Designing a nanobody against a Granulicella AraC family regulator

The target is an AraC family transcriptional regulator from Granulicella, possibly a single domain of it: MRFKDLLGQTPLEYVTEWRMQKAMQLLEQRDKKLADVARSVGYESDAAFSKAFKRVVGASPREYLKRGVGDCDQSL

The starting nanobody, numbered sequentially rather than by an antibody scheme: QVQLQQSGGGLVQAGGSLRLSCAASGRTRGYNVTGWFRQAPGKEREFVGGILLITGKTTYADSVRGRFTISRDDAKATVYLQMNSLKPEDTAVYYCATARVYAGQDSPSRYDIWGQGTQVTVSS

The predicted pose of the binder on its target:
Amino acid sequence: MRFKDLLGQTPLEYVTEWRMQKAMQLLEQRDKKLADVARSVGYESDAAFSKAFKRVVGASPREYLKRGVGDCDQSL
Amino acid sequence: QVQLQQSGGGLVQAGGSLRLSCAASGRTRGYNVTGWFRQAPGKEREFVGGILLITGKTTYADSVRGRFTISRDDAKATVYLQMNSLKPEDTAVYYCATARVYAGQDSPSRYDIWGQGTQVTVSS
Repeated sequence: MRFKDLLGQTPLEYVTEWRMQKAMQLLEQRDKKLADVARSVGYESDAAFSKAFKRVVGASPREYLKRGVGDCDQSL
Repeated sequence: QVQLQQSGGGLVQAGGSLRLSCAASGRTRGYNVTGWFRQAPGKEREFVGGILLITGKTTYADSVRGRFTISRDDAKATVYLQMNSLKPEDTAVYYCATARVYAGQDSPSRYDIWGQGTQVTVSS
């Protein structure tokens, strides 16, 4: 039975989504540059990182920063 | 952790309207997608629609497009499903759920946290 059959995704898709969740965490840190985050999660190309991030997360890294970074301490 | 509390269901005549609410509490950071699903007796849960909280982008299943609208109130950490022009085939238990990422938002398996479910019954 293939990995995709169990989880509805290929092993590469699973790893990519894990990388993008890690990237979200890094982007929430103050003064992190996009290039540094991309490298930290295994991308040499900023463009390739941003494309994968938008596909997985649904918004560009810049859109994510606008929405979420200032509220890291917020509790509901 | 995150909890989702649903409200707003009930019985309504065909052609009527209902608004469902999904209020999030606890540590909501990192949960960027709210999805709505429904399950009729004997059927699988099916995707109704969703919202990406980062951008406000909404997506709908074809069966409800034009009749259902998803909105939100960020101050109350609440997502709404406005259901108009209801039909008997809309009768189901409705669930809200939340996930960290947008990819695969129409699949129930991608959602980590689920609301308790709300019965909606549409009489003819």

All structures and binding outcomes here are computed predictions, not measurements.

The first variant is T28->G/Y102->E. The nanobody's T28, in CDR1, has no steady target contact, while Y102, in CDR3, makes a backbone hydrogen bond with the target's V56 and rests against V57 and G58. The predicted effect is strongly negative, and the starting design stays. No reliable binding pose emerges. A charged glutamate may suit that nonpolar patch poorly, though the glycine could also contribute.

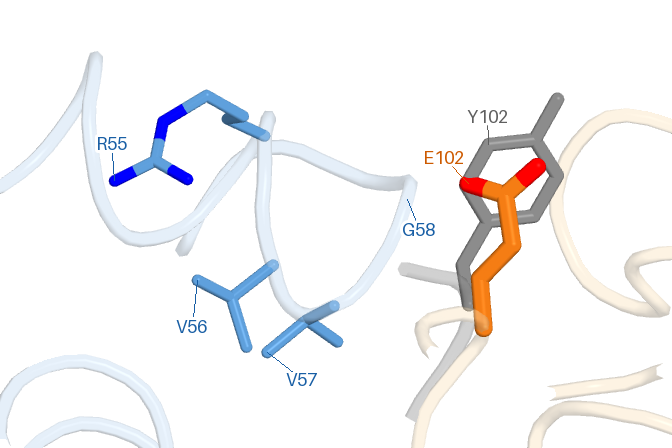
Y102->E near target R55, V56, V57 and G58, with the old side chain gray, the new one orange and target residues blue. The close-ups each come from a single predicted structure, whose polar contacts are dashed; a bond that most other predictions lack is treated as absent in the text.

Next is L52->H/S109->Q. L52, in CDR2, lies against the target's G58, and S109, in CDR3, makes no lasting contact. The predicted effect is positive, so this becomes the best design so far. H52 keeps the G58 contact and hydrogen bonds to the backbone of target V57, which leucine's side chain cannot do, while Q109 finds no steady partner. Elsewhere, binder R100 gains a salt bridge with target E28, and target R67 loses both its salt bridge with framework D74 and its like-charged neighbor, framework R72. The histidine's bond is a plausible cause, but this variant cannot separate the changes.

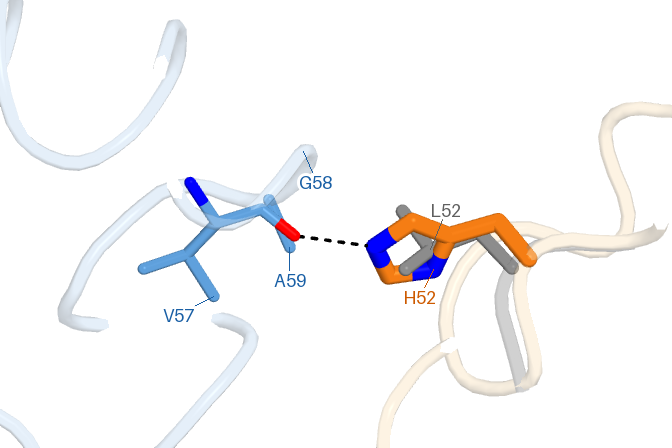
L52->H beside target V57, G58 and A59.

A103->V alters a CDR3 residue that touches the target's V56 and hydrogen bonds with it, backbone to backbone. The change has a positive predicted effect and is carried forward. Valine preserves both interactions and also reaches target E17. Its branched side chain probably fills space that alanine leaves open.

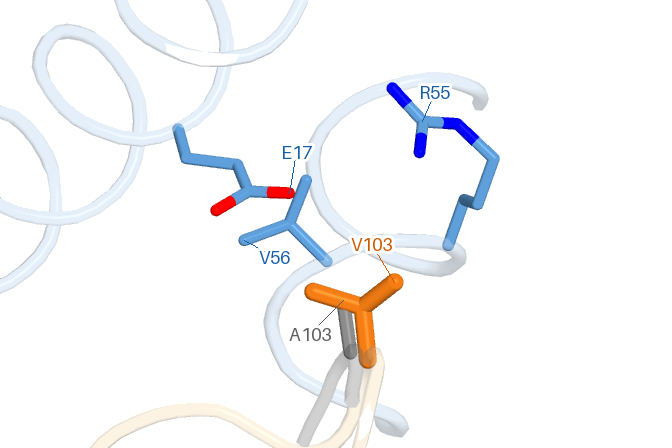
A103->V with target E17, R55 and V56.

In CDR2, I54->F replaces a side chain nestled among the target's A59, E63, Y64 and R67. Here the predicted effect is strongly negative, and isoleucine stays. Phenylalanine retains only Y64 and R67, while binder N32 loses touch with target Y64 and binder T55 with target A59. The broad, flat ring seems to fit this site less well than a compact branched chain.

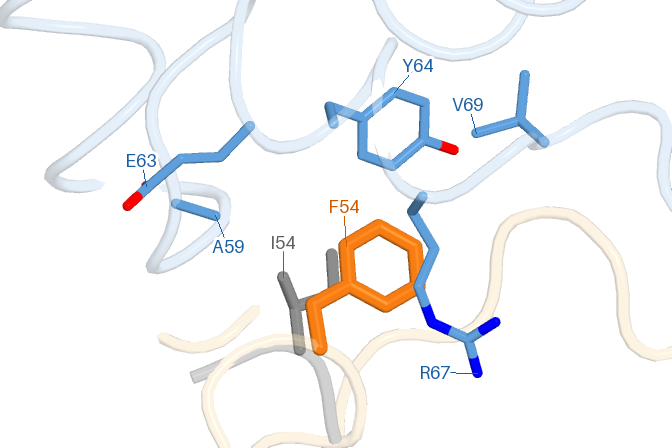
I54->F among target A59, E63, Y64, R67 and V69.

H52->A removes the ring that bonds to the target's V57 backbone and leans on G58. The predicted effect is negative, so histidine remains. Alanine only grazes G58 and has no side chain able to hydrogen bond, while binder N32 moves from target Y64 to V57. This supports a real contribution from the histidine.

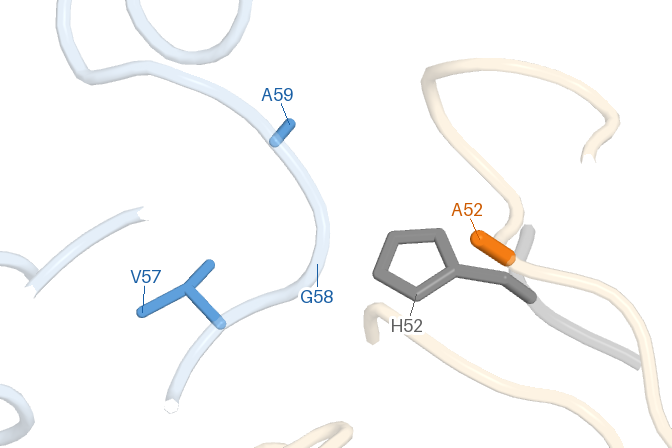
H52->A next to target V57, G58 and A59.

V101->P changes a CDR3 residue that sits against the target's Q21 and V56. It is dropped, with a strongly negative predicted effect. The nanobody shifts, placing proline against target M24, V57 and Y64 and binder R29 against target V69. Binder Y102 loses its backbone bond with V56 and its contact with V57. Proline's constrained backbone probably bends the loop away from the shape that pairing needs.

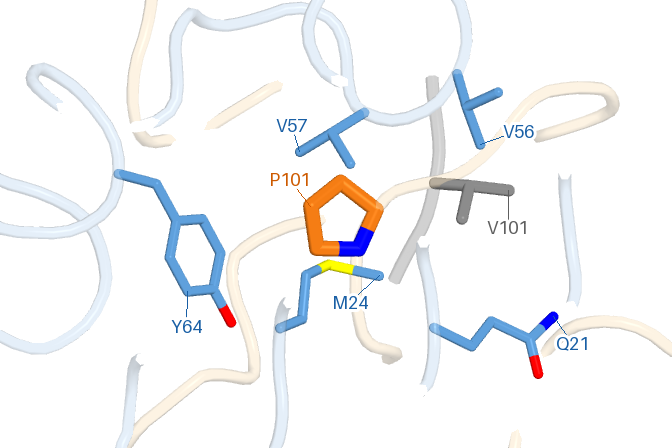
V101->P with target Q21, M24, V56, V57 and Y64.

The following variant is R29->K/L53->A. R29, in CDR1, touches the target's E28 and hydrogen bonds to its backbone, while L53, in CDR2, just brushes target R67. The predicted effect is neutral, and neither change is kept. Lysine contacts E28 and G68 without the hydrogen bond, and A53 makes a backbone hydrogen bond to R67. Either the changes offset each other or neither side chain matters much.

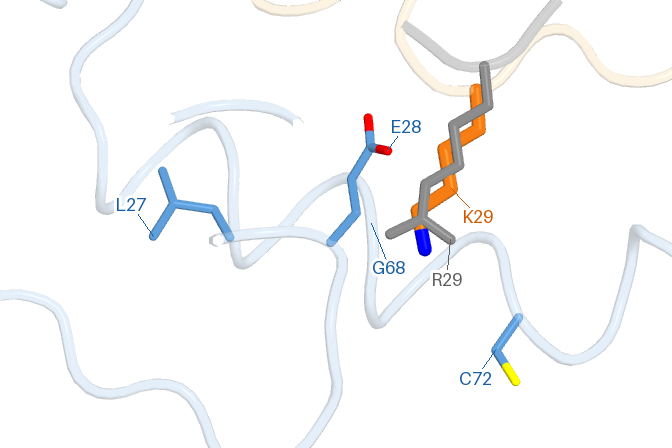
R29->K near target L27, E28, G68 and C72.

Q109->S restores the original serine where glutamine, in the current model, touches the target's L7. With a neutral predicted effect, the design keeps Q109. Serine has no steady contact, so the L7 interaction appears dispensable. That also points to H52 as the source of the earlier paired gain.

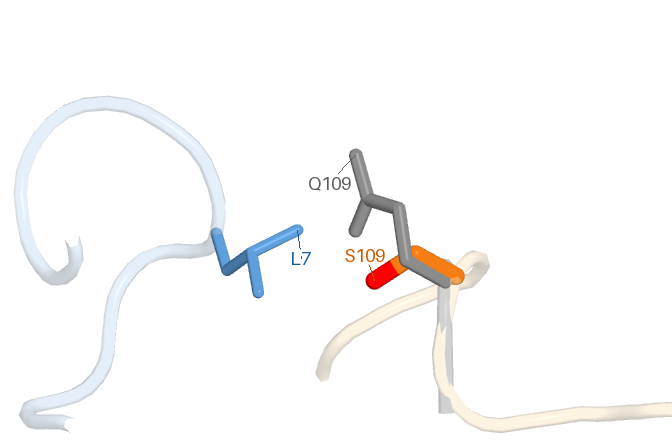
Q109->S and target L7.

R29->I puts a nonpolar side chain in place of the arginine that meets the target's E28 and bonds to its backbone. The predicted effect is negligible, and arginine stays. Isoleucine still touches E28 without the bond, suggesting that neither charge nor hydrogen bonding is needed here. Binder N32 lets go of target Y64, as it does with R29->K/L53->A, again at no evident cost.

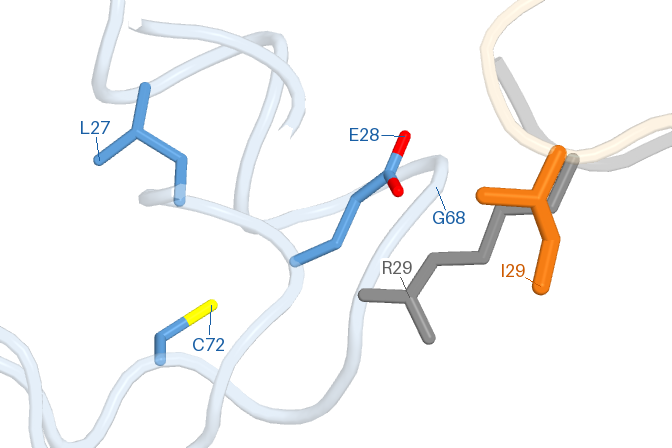
R29->I near target L27, E28, G68 and C72.

R100->K swaps the CDR3 arginine that forms a salt bridge with the target's E28. This too is neutral in its predicted effect and is not adopted. Lysine keeps the charge but loses the bridge, making only faint contact with target Q21 and M24. The bridge apparently adds little, perhaps because water competes well for charged groups.

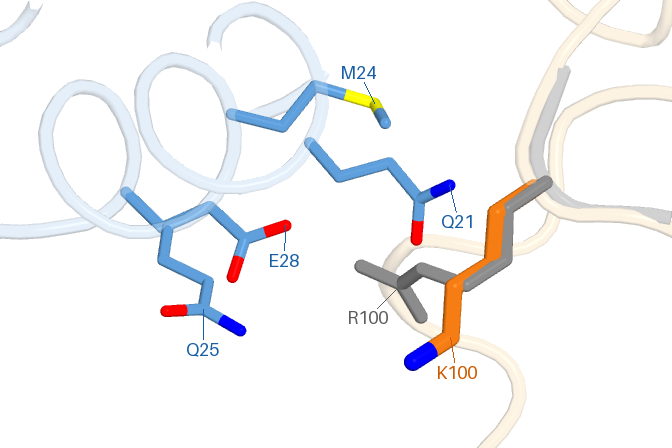
R100->K with target Q21, M24, Q25 and E28.

Then comes L53->F/V103->P. L53 skims the target's R67, while V103 contacts target E17 and V56 and shares a backbone bond with V56. Together they have a strongly negative predicted effect, and both are discarded. F53 still only skims R67. P103 touches V56 but loses E17 and the backbone bond, while binder Y102 loses target V57 and binder R29 its bond to target E28. Proline lacks the amide hydrogen a backbone donates, making it the likelier cause, though it is not tested alone.

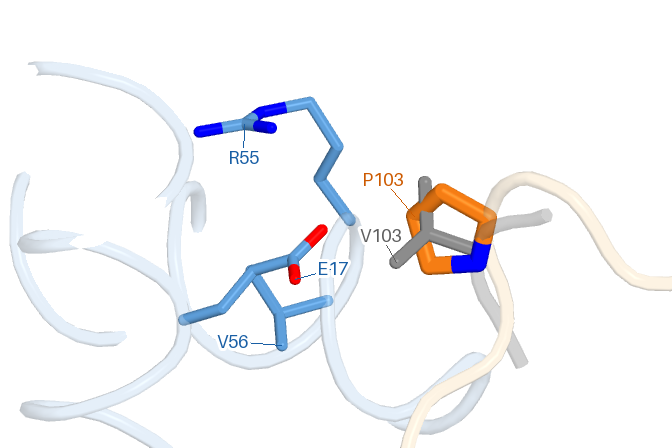
V103->P beside target E17, R55 and V56.

H52->F exchanges the histidine, with its bond to the target's V57 backbone and its G58 contact, for a nonpolar ring. The predicted effect is sharply negative, leaving H52 in place. Phenylalanine touches V57, G58 and A59 but cannot make the bond. Nearby, binder T55 loses A59, binder V101 reaches V57, and binder Y102 trades its packing against V57 for a backbone bond to it. The larger ring may displace its neighbors, which could explain why it fares worse than alanine.

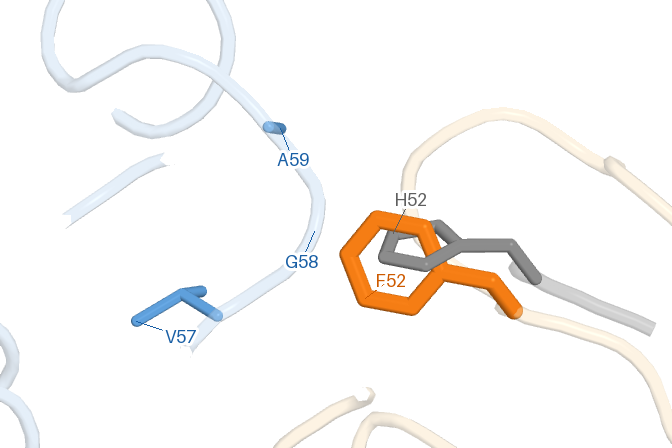
H52->F against target V57, G58 and A59.

Y102->H alters the residue that pairs with the target's V56 backbone and covers V57 and G58. Tyrosine is retained, as the predicted effect is negative. Histidine keeps the backbone bond and G58 but no longer touches V57. The larger tyrosine ring probably covers this patch better.

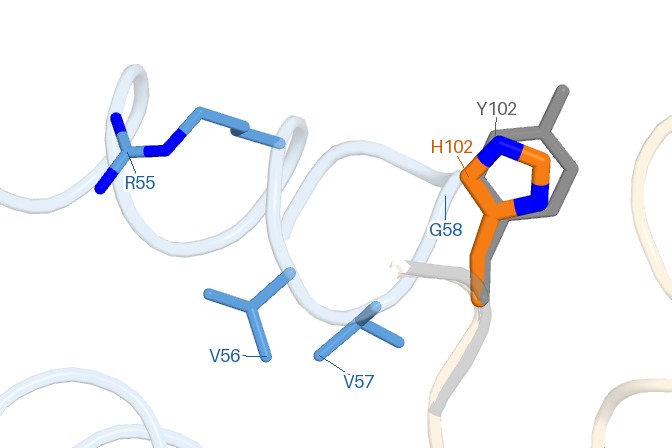
Y102->H with target R55, V56, V57 and G58.

Q109->Y places an aromatic ring where glutamine touches the target's L7. The predicted effect is strongly negative, so Q109 stays. The variant has no dependable pose, leaving no contacts to explain the result. Since serine and glutamine are both tolerated, bulk is a possible problem.

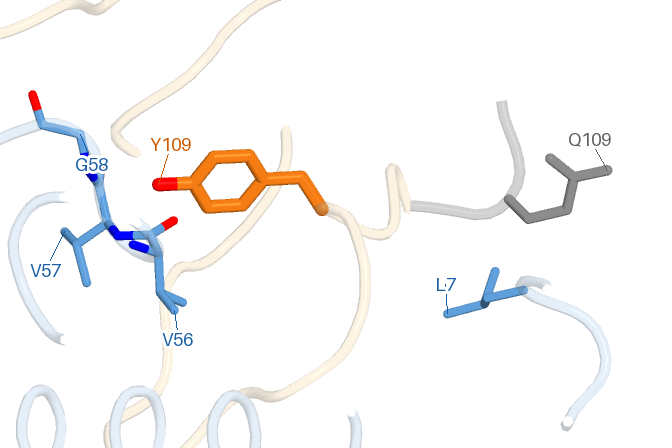
Q109->Y, laid onto the earlier design's pose, with target L7, V56, V57 and G58.

V101->L lengthens the side chain resting on the target's Q21 and V56. The predicted effect is positive, making this the best design so far. Leucine holds both contacts and extends to target E17, although binder R29 loses its bond to target E28. The extra reach likely improves packing without straining the loop as proline seems to.

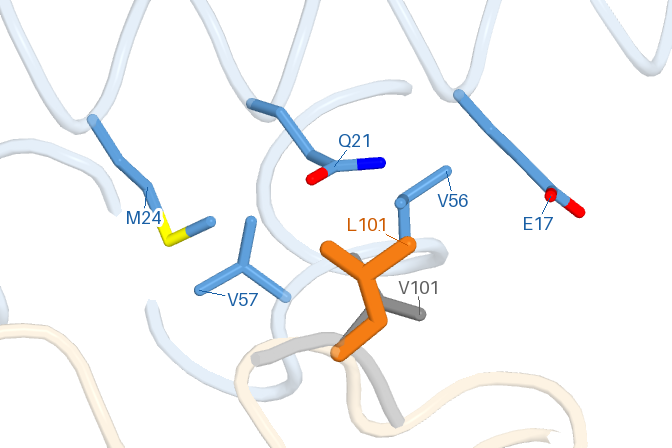
V101->L among target E17, Q21, M24, V56 and V57.

In L101->F/Y102->N, the old leucine touches the target's E17, Q21 and V56, and the old tyrosine bonds to the V56 backbone and covers V57 and G58. The pair has a negative predicted effect and is set aside. F101 adds target M24 and binder R100 reaches target Q21, but N102 loses V57, and binder V103 loses both target E17 and its backbone bond with V56. Losing tyrosine may hurt, as it does with histidine, or phenylalanine may crowd the loop.

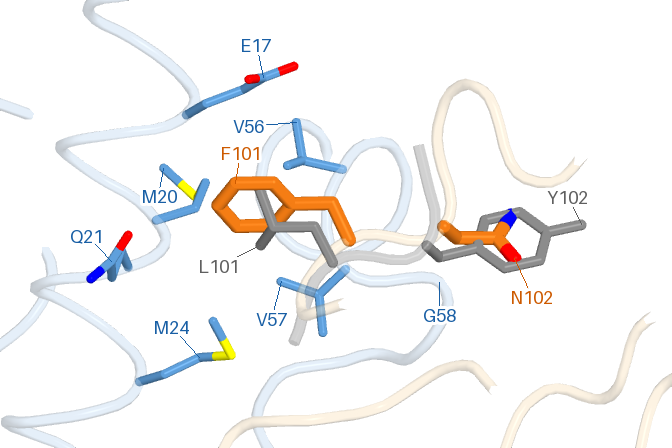
L101->F/Y102->N with target E17, M20, Q21, M24, V56, V57 and G58.

The best design overall carries L52->H/V101->L/A103->V/S109->Q. Its predicted binding is far better than the start's, and its interface is modelled with moderate confidence.

Its sequence is: QVQLQQSGGGLVQAGGSLRLSCAASGRTRGYNVTGWFRQAPGKEREFVGGIHLITGKTTYADSVRGRFTISRDDAKATVYLQMNSLKPEDTAVYYCATARLYVGQDSPQRYDIWGQGTQVTVSS

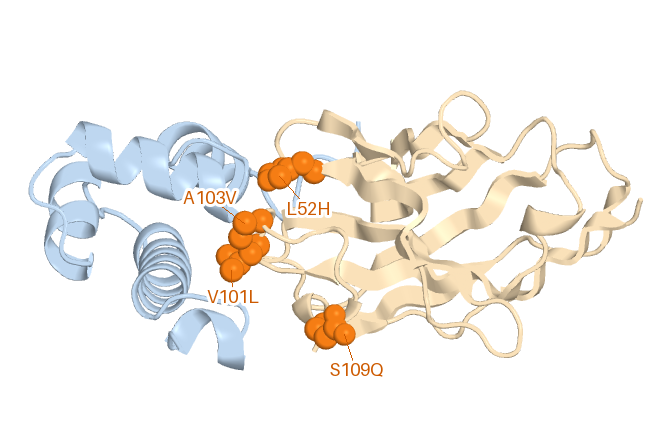
The final complex, with the target pale blue, the nanobody pale orange and side chains that differ from the start as orange spheres.

The predictions favor a binder built around the target's V56, V57 and G58. In CDR3, that means backbone hydrogen bonds from positions 102 and 103 to V56, a tyrosine at 102 covering V57 and G58, and medium aliphatic side chains, leucine at 101 and valine at 103, reaching E17. In CDR2, they favor histidine at 52, bonded to the V57 backbone, and isoleucine at 54 against target A59, E63, Y64 and R67. Binder R110 also forms a salt bridge with E17, though its importance is untested, while positions 29 and 100 tolerate the replacements tried. The predictions argue against proline at 101 and probably 103, phenylalanine at 52 or 54, alanine at 52, smaller polar residues at 102, and tyrosine at 109.